# Side-chain swaps in a minibinder against a nuclear transport factor 2 family protein

The surface that the binder covers on this nuclear transport factor 2 family protein is assembled from a helix, neighbouring strands and several loops. It is largely hydrophobic, with aromatic and aliphatic side chains lying among backbone groups that are available for hydrogen bonding. The binder is a helical miniprotein of 63 residues.

Target sequence: MKKQVKEQQININPENAMNTLTITKTAPPQWLLDFWKEIDDKTFGKGFDCFVEDATCRLGIAEWNGREQIRENLRAFIDTGFTAHHDVTEYWDSGPLKIFRGIVTMKPDDSTKPTVKPVMTHFFYMDEADPTKVRSWVGSVGPVQF

Starting binder sequence: GRERTISMLRFVADALLAKGVTDLAIIRSNLKLLLHIFAGNSPEVERITEEYFEEVRAEVERR

Predicted complex (target, then binder):
Amino acid sequence: MKKQVKEQQININPENAMNTLTITKTAPPQWLLDFWKEIDDKTFGKGFDCFVEDATCRLGIAEWNGREQIRENLRAFIDTGFTAHHDVTEYWDSGPLKIFRGIVTMKPDDSTKPTVKPVMTHFFYMDEADPTKVRSWVGSVGPVQF
Amino acid sequence: GRERTISMLRFVADALLAKGVTDLAIIRSNLKLLLHIFAGNSPEVERITEEYFEEVRAEVERR
């Protein structure tokens, strides 16, 4: 009997592909920049069409279920006595997973309070049926250092 | 500390109520997001947030 050379095949399925992601650093895509600009401008419009209707979001311990719940909670938050500007400084794309980081400049309306610039880190898990849309958003902002 | 945490929670809750936001789920989520940004994630931060949220709930129900 001749000895057979063993070749290992990578078991690729959606869950295994997530475990062995190839990540490419690129410039942030315009749809992502448009999304954050709408938040900064307090317009909250069609930039949220990047989410599927039943998308989920977790920011720290805050949890939102549904595109409209995400929109409404962010709208309420962004106007609680400060202005915000989101700068996406790093973006990595693996196809089904997009990771980006940046700086949130938060300027209190009360001019006696300091502007703060917490770091943000966000994970966008894309939808399997429509990979142009976000299924799940997990993110972290801060903490602010004083 | 705890006093600073409560002070930040009160500031945001007052801002939301002043704008006419009375949806308790929105208020609760905003308090959680605020503390995530300024105090980080911990069981103690979550506990303080829930305790303070009950005071806000009572305030909203009185209006």

At the start, the binder's second helix lies across target Leu59, Trp64 and Phe77 and reaches Val141, Val144 and Phe146 near the target's C-terminus. The binder's first helix covers target Ala76, Asp79 and Thr80. Each step makes one or more swaps in the baseline, meaning the best design so far, and is judged against it. All structures and effects come from comparing computed models of the complex, and none is measured.

1. Ser29Phe is flagged for a large predicted loss of affinity. In the baseline, Ser29 on the binder's second helix rests against target Trp64 and forms a hydrogen bond with it. With phenylalanine there, the binder has no reliable placement on the target. The ring cannot replace the hydroxyl's bond and is probably too large for the space, and Ser29 stays.

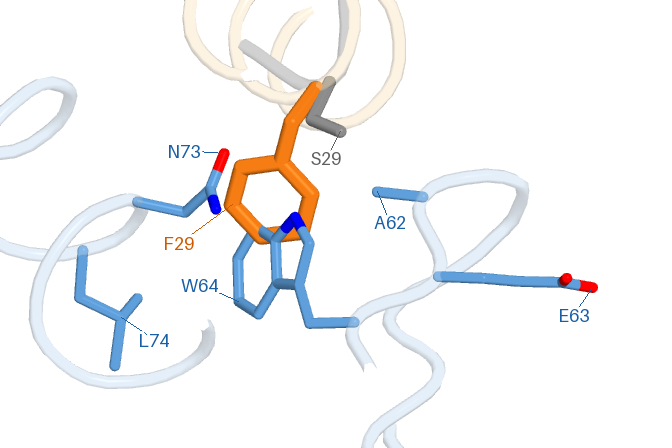
Ser29Phe is laid onto the baseline pose near target Trp64 and Asn73, with the old side chain in gray, the new one in orange and target residues in blue. Each close-up shows one of several predicted models, with close polar atoms joined by dashes; a bond that most other predictions lack is treated as absent in the text.

2. Where Lys19Thr is made, predicted affinity slips. Lys19, on the binder's first helix, lies against target Asp79, whereas the variant's position is too uncertain to assign contacts. A short, branched threonine plausibly lacks both the reach and the positive charge that suit this acidic neighbour. The baseline is unchanged.

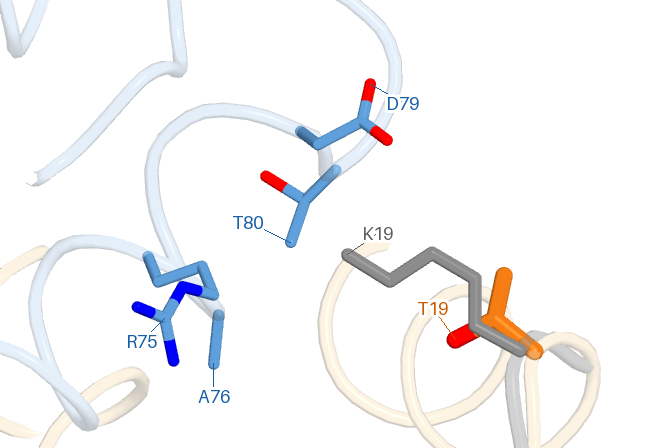
Lys19Thr is overlaid on the baseline pose beside target Ala76, Asp79 and Thr80.

3. Asn30Glu seems to hurt modelled binding severely. From the binder's second helix, Asn30 forms hydrogen bonds to the backbone of target Asn73 and Phe77 and also packs against Phe77. The glutamate variant yields no dependable complex. An amide can donate hydrogen bonds to backbone carbonyls, while a longer, charged carboxylate cannot, which may account for the loss. Asn30 is retained.

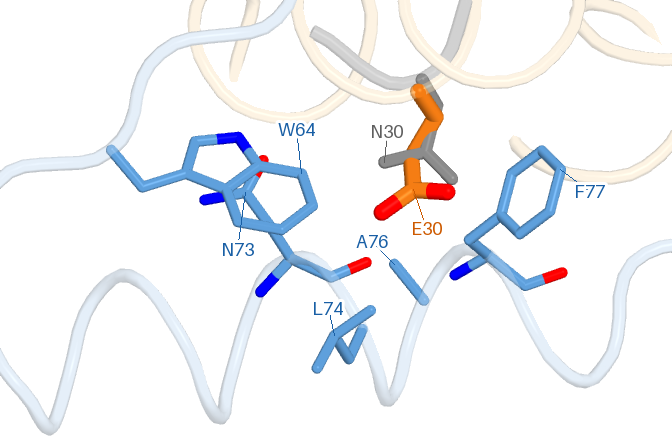
Asn30Glu is superimposed on the baseline pose near target Asn73, Ala76 and Phe77.

4. Evaluated as a pair, Leu16Asn/Leu33Trp greatly weakens predicted binding. Leu16 on the binder's first helix covers target Ala76 and Thr80, and Leu33 on its second sits among target Leu59, Trp64 and Phe77. The variant cannot be placed with confidence. One swap makes a nonpolar contact polar and the other may overfill a hydrophobic site, but their shares cannot be separated. Both leucines stay.

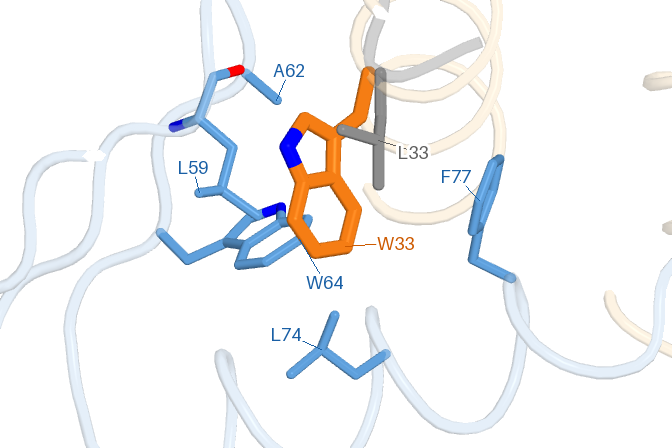
Leu33Trp is laid onto the baseline pose among target Leu59, Trp64 and Phe77.

5. For Ser29Asn/Asn30Phe, predicted affinity is sharply down. These neighbours on the binder's second helix supply the hydrogen bonds to target Trp64 and to the backbone of target Asn73 and Phe77, and no convincing arrangement emerges once both are changed. Asparagine may be too long to stand in for serine, and a phenylalanine side chain has no polar group, so either could be responsible. Neither is kept.

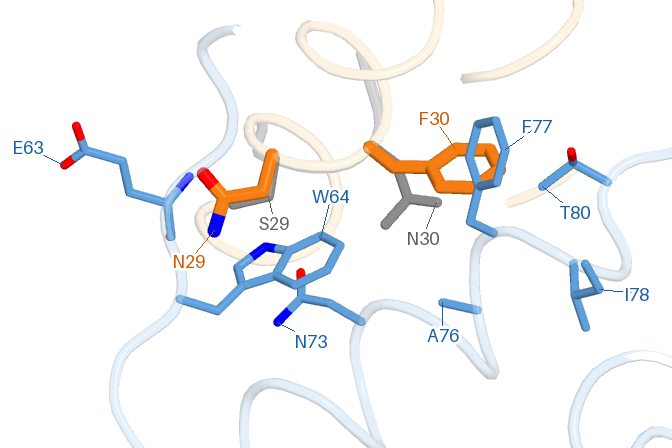
Ser29Asn/Asn30Phe is overlaid on the baseline pose beside target Trp64, Asn73 and Phe77.

6. His36Ser/Asn41Thr registers a predicted gain in affinity. His36, on the binder's second helix, contacts target Leu59, Gly60, Ser140 and Val141 and bonds to the Val141 backbone. Serine trades these for a hydrogen bond to the backbone of target Ile61. In the binder's following loop, Thr41 settles against target Gly60 and Ile61, which asparagine only grazes, and binder Ile37 gains contact with target Met106. The pair may fit the target's Ile61 loop more closely, though neither swap can be credited alone. Both enter the baseline.

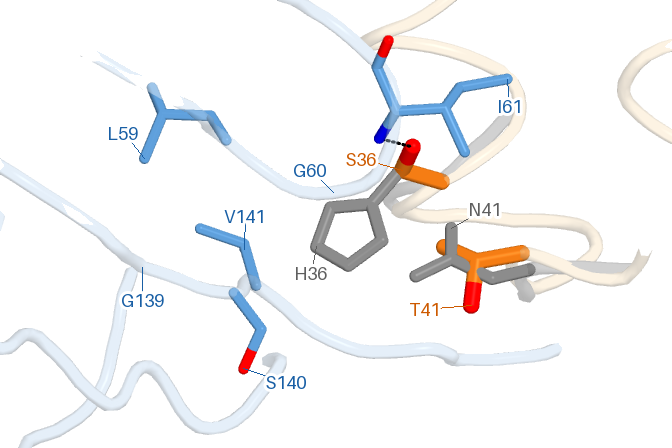
His36Ser/Asn41Thr is shown with target Leu59, Gly60, Ile61 and Val141.

7. With Glu46Trp in place, predicted affinity is essentially preserved. Position 46, on the binder's third helix, touches target Ile61 with either side chain, and elsewhere binder Met8 picks up target Phe146. The large indole finds no new partner, which may be why its extra surface brings no clear benefit. The swap is not carried forward.

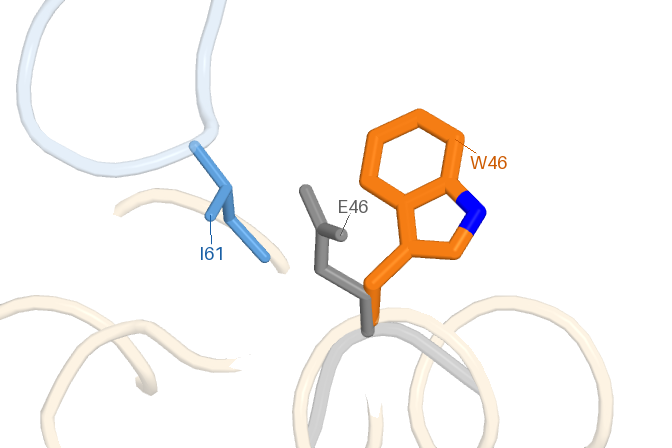
Glu46Trp is shown beside target Ile61.

8. Glu46Val appears to help modelled binding. Valine only brushes target Ile61, against which glutamate packs, and binder Ile37 loses its contact with target Met106, so the contacts do not explain the gain. Removal of the negative charge is not a sufficient explanation either, since tryptophan removes it too. Val46 joins Ser36 and Thr41 in the baseline.

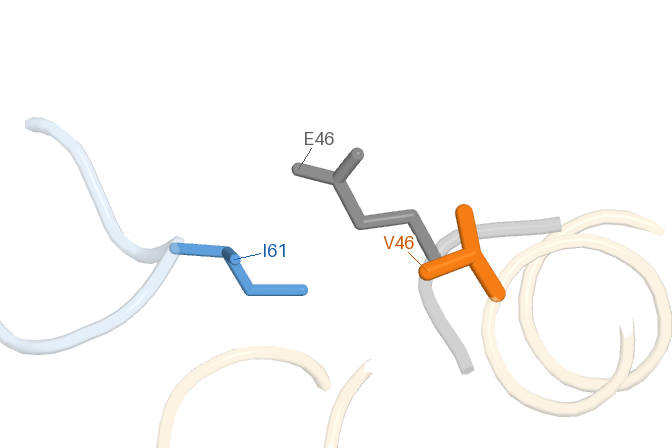
Glu46Val is shown next to target Ile61.

9. On evaluation, Ala15Ser/Ser29Asn does great harm to predicted binding. Ala15 on the binder's first helix meets target Thr80, while binder Ser29 bonds to target Trp64, and the variant has no trustworthy bound position. Every variant that replaces Ser29 has fared badly, which suggests a tight fit there, although the new hydroxyl at position 15 may contribute. The baseline stands.

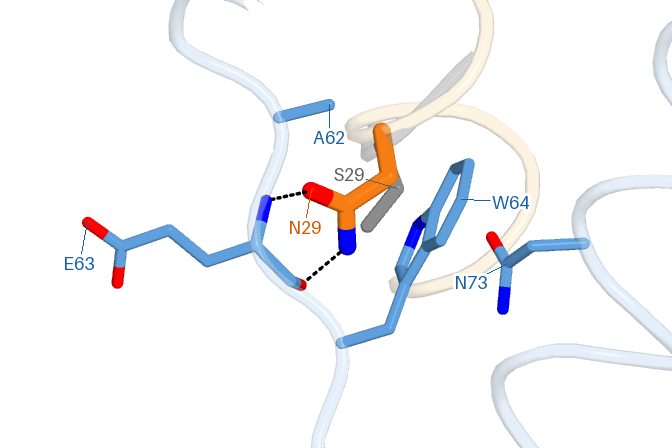
Ser29Asn is shown near target Glu63, Trp64 and Asn73.

10. For Leu34Ala, predicted affinity is strongly up. Leucine at this position on the binder's second helix makes only marginal contact with target Phe77, yet the smaller alanine packs against it. Binder Phe11 gains target Phe146, and binder Lys19 gains packing and a backbone hydrogen bond at target Ala76, while binder Phe38 loses target Val116. Removing bulk may let both helices seat more favorably on the target. Ala34 is carried forward.

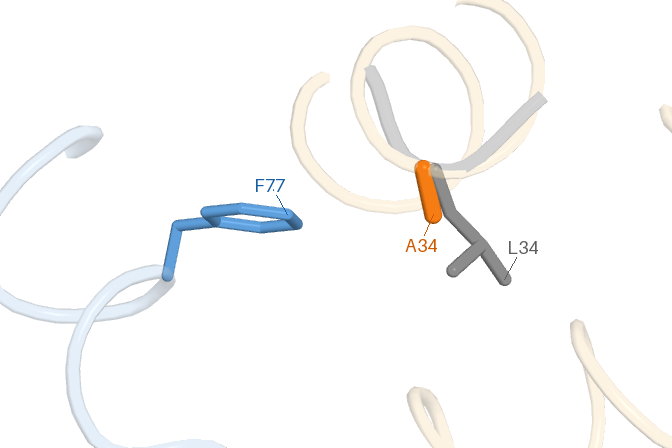
Leu34Ala is shown with target Phe77.

11. Ala15Tyr points to a loss of predicted affinity. Alanine touches only target Thr80, whereas tyrosine spreads over target Asp79, Thr80 and Gly81. Its neighbours change partners as well: binder Phe11 exchanges target Phe146 for Gly81, and binder Lys19 no longer packs against target Ala76 or Asp79. The ring seems to win its own contacts by disturbing the rest of the first helix. Ala15 stays.

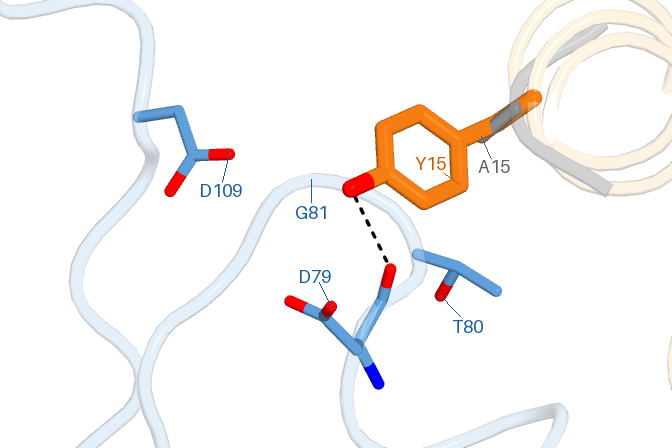
Ala15Tyr is shown against target Asp79, Thr80 and Gly81.

12. When Lys32Gly is introduced, computed affinity falls. Lys32 on the binder's second helix lies along target Ile61 and Ala62, while glycine scarcely reaches Ile61. Binder Phe11 also loses target Phe146, and binder Lys19 loses its hold on target Ala76. Glycine removes a packing surface and tends to destabilize helices, and either effect could matter here. Lys32 is retained.

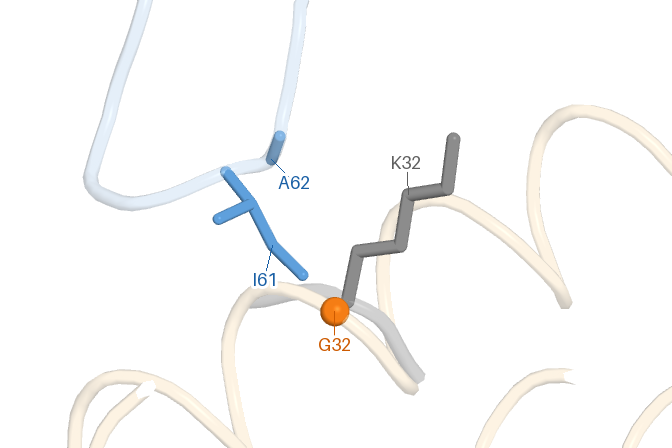
Lys32Gly is shown beside target Ile61 and Ala62.

13. Lys19Leu/Thr41Phe looks very damaging to modelled binding. In the current baseline, binder Lys19 packs against target Ala76 and Asp79 and bonds to their backbone, and binder Thr41 rests on target Ile61. The variant finds no well-defined position. Leucine lacks lysine's hydrogen-bonding amine, and phenylalanine may crowd the loop contact, but this step cannot apportion the loss. Both swaps are dropped.

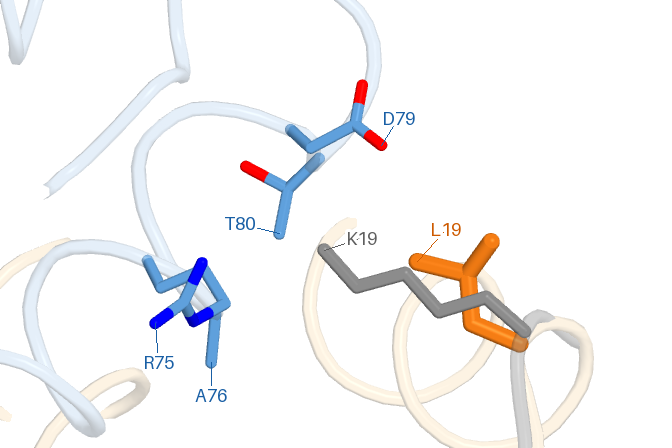
Lys19Leu is superimposed on the baseline pose near target Ala76 and Asp79.

14. Assessed on its own, Leu33Tyr weakens predicted binding. Tyrosine touches target Leu59 and Phe77 just as leucine does, but binder Lys19 loses its packing against target Ala76 and its bond to the backbone of target Asp79. A larger ring with a polar tip probably suits this hydrophobic site less well, a reading consistent with the tryptophan-containing pair in step 4. Leu33 stays.

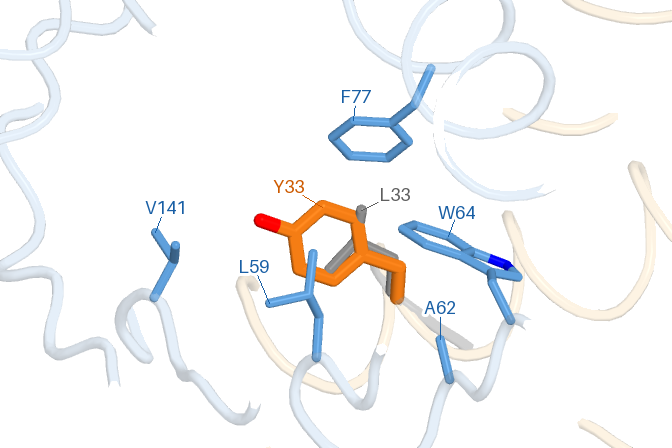
Leu33Tyr is shown among target Leu59, Trp64 and Phe77.

15. For Phe38Leu, predicted affinity is far down. Phe38, at the end of the binder's second helix, nestles against target Met106, Val144 and Phe146. Leucine merely skims target Pro143, Val144 and Phe146, and binder Phe11 and Lys19 lose packing against target Phe146 and Ala76, respectively. Hydrophobic character alone appears insufficient where the breadth of an aromatic ring spans the patch. The baseline keeps Phe38.

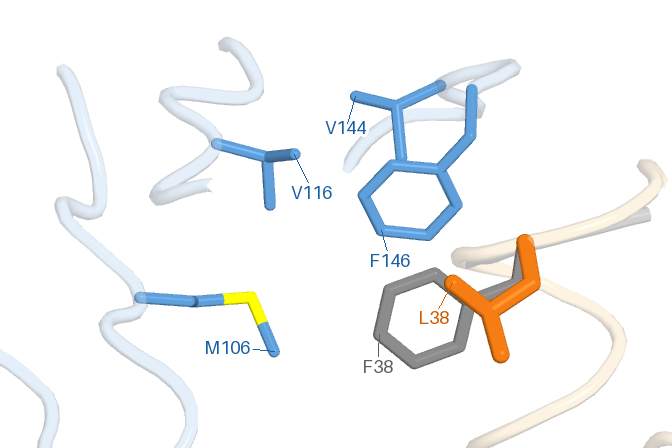
Phe38Leu is shown with target Met106, Val144 and Phe146.

16. Leu35Ile signals a gain in predicted affinity. At this position on the binder's second helix, a glancing contact with target Ile61 becomes a packed one. Isoleucine branches nearer the backbone and may therefore present its bulk where that residue can meet it. The gain comes even though binder Phe11 loses target Phe146 and binder Lys19 loses target Ala76. Ile35 enters the baseline.

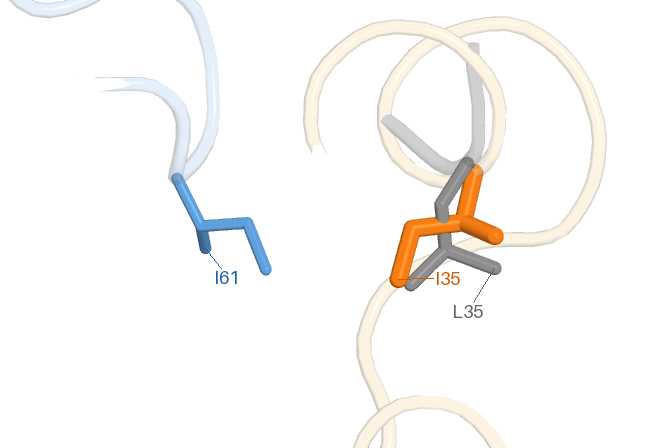
Leu35Ile is shown beside target Ile61.

17. Where Phe11His/Val12Tyr is made, expected affinity holds about level. Both original residues, on the binder's first helix, hardly reach target Thr80. His11 now bonds to that residue's backbone, Tyr12 lies against target Phe77 and Thr80, and binder Lys19 gains hydrogen bonds to the backbone of target Ala76 and Asp79. The cost of removing water from polar groups may offset these additions, but the contacts leave the result unexplained. The pair is not adopted.

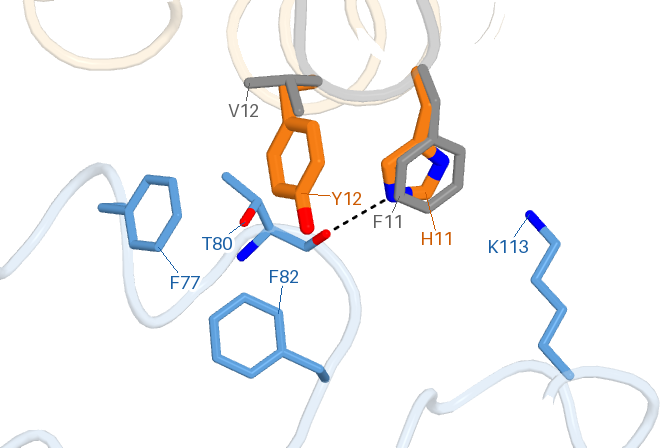
Phe11His/Val12Tyr is shown near target Phe77, Thr80 and Phe82.

18. Arg4Glu seems not to matter for modelled binding. Arg4, early in the binder's first helix, leans on target Phe146, whereas glutamate makes no lasting contact with the target. Tolerance of both the lost contact and the reversed charge suggests that this peripheral interaction contributes little. The baseline keeps Arg4.

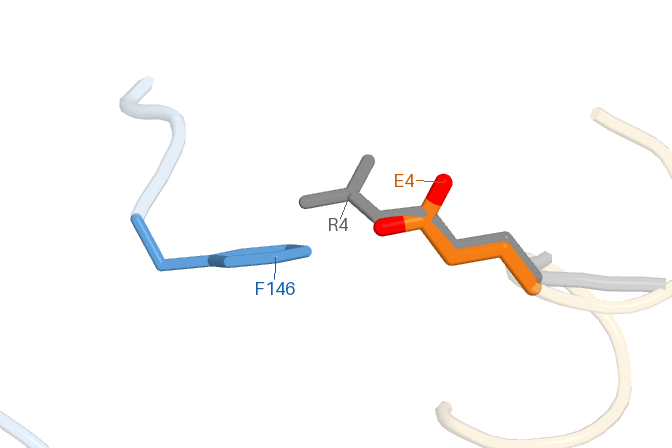
Arg4Glu is shown next to target Phe146.

The best design overall is the baseline from step 16, which carries Leu34Ala/Leu35Ile/His36Ser/Asn41Thr/Glu46Val. Its interface is modelled with confidence, and it is predicted to bind far better than the starting design.

Final binder sequence: GRERTISMLRFVADALLAKGVTDLAIIRSNLKLAISIFAGTSPEVVRITEEYFEEVRAEVERR

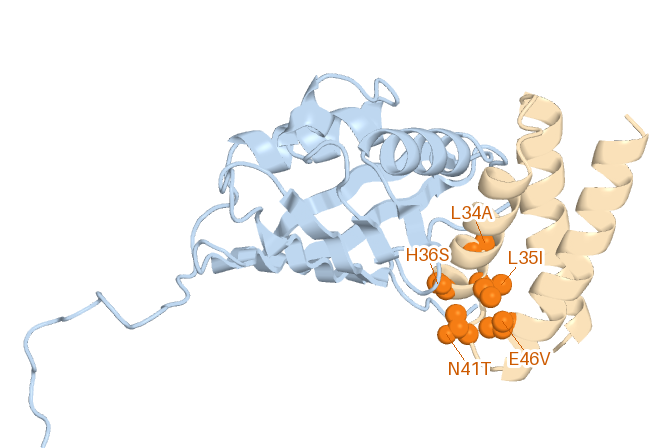
The whole final complex is shown with the target in pale blue, the binder in pale orange and the side chains that differ from the start as orange spheres.

The predictions favor a binder whose second helix carries the interface with closely sized side chains. On that helix they prefer a small hydroxyl at Ser29 for target Trp64, an amide at Asn30 for the backbone of target Asn73 and Phe77, an aliphatic Leu33 against target Leu59 and Phe77, and an aromatic Phe38 across target Met106, Val144 and Phe146. A small Ala34 beside target Phe77 gives the largest predicted gain from a single swap. Binder Ile37, which is never varied, adds packing and a backbone hydrogen bond to target Val144.

Around target Ile61, the predictions favor binder Lys32, a branched Ile35 and the compact polar pair Ser36 and Thr41, with valine preferred at position 46 for reasons the contacts do not reveal. On the binder's first helix they favor a small Ala15 and a long Lys19, although the lysine's contacts come and go, while the evidence for a nonpolar Leu16 rests on a paired swap. They disfavor rings at binder positions 15, 29 and 33, a carboxylate at 30, glycine at 32 and leucine in place of the ring at 38. Added contacts alone do not ensure better predicted binding, and on this surface a smaller side chain can serve better than a larger one.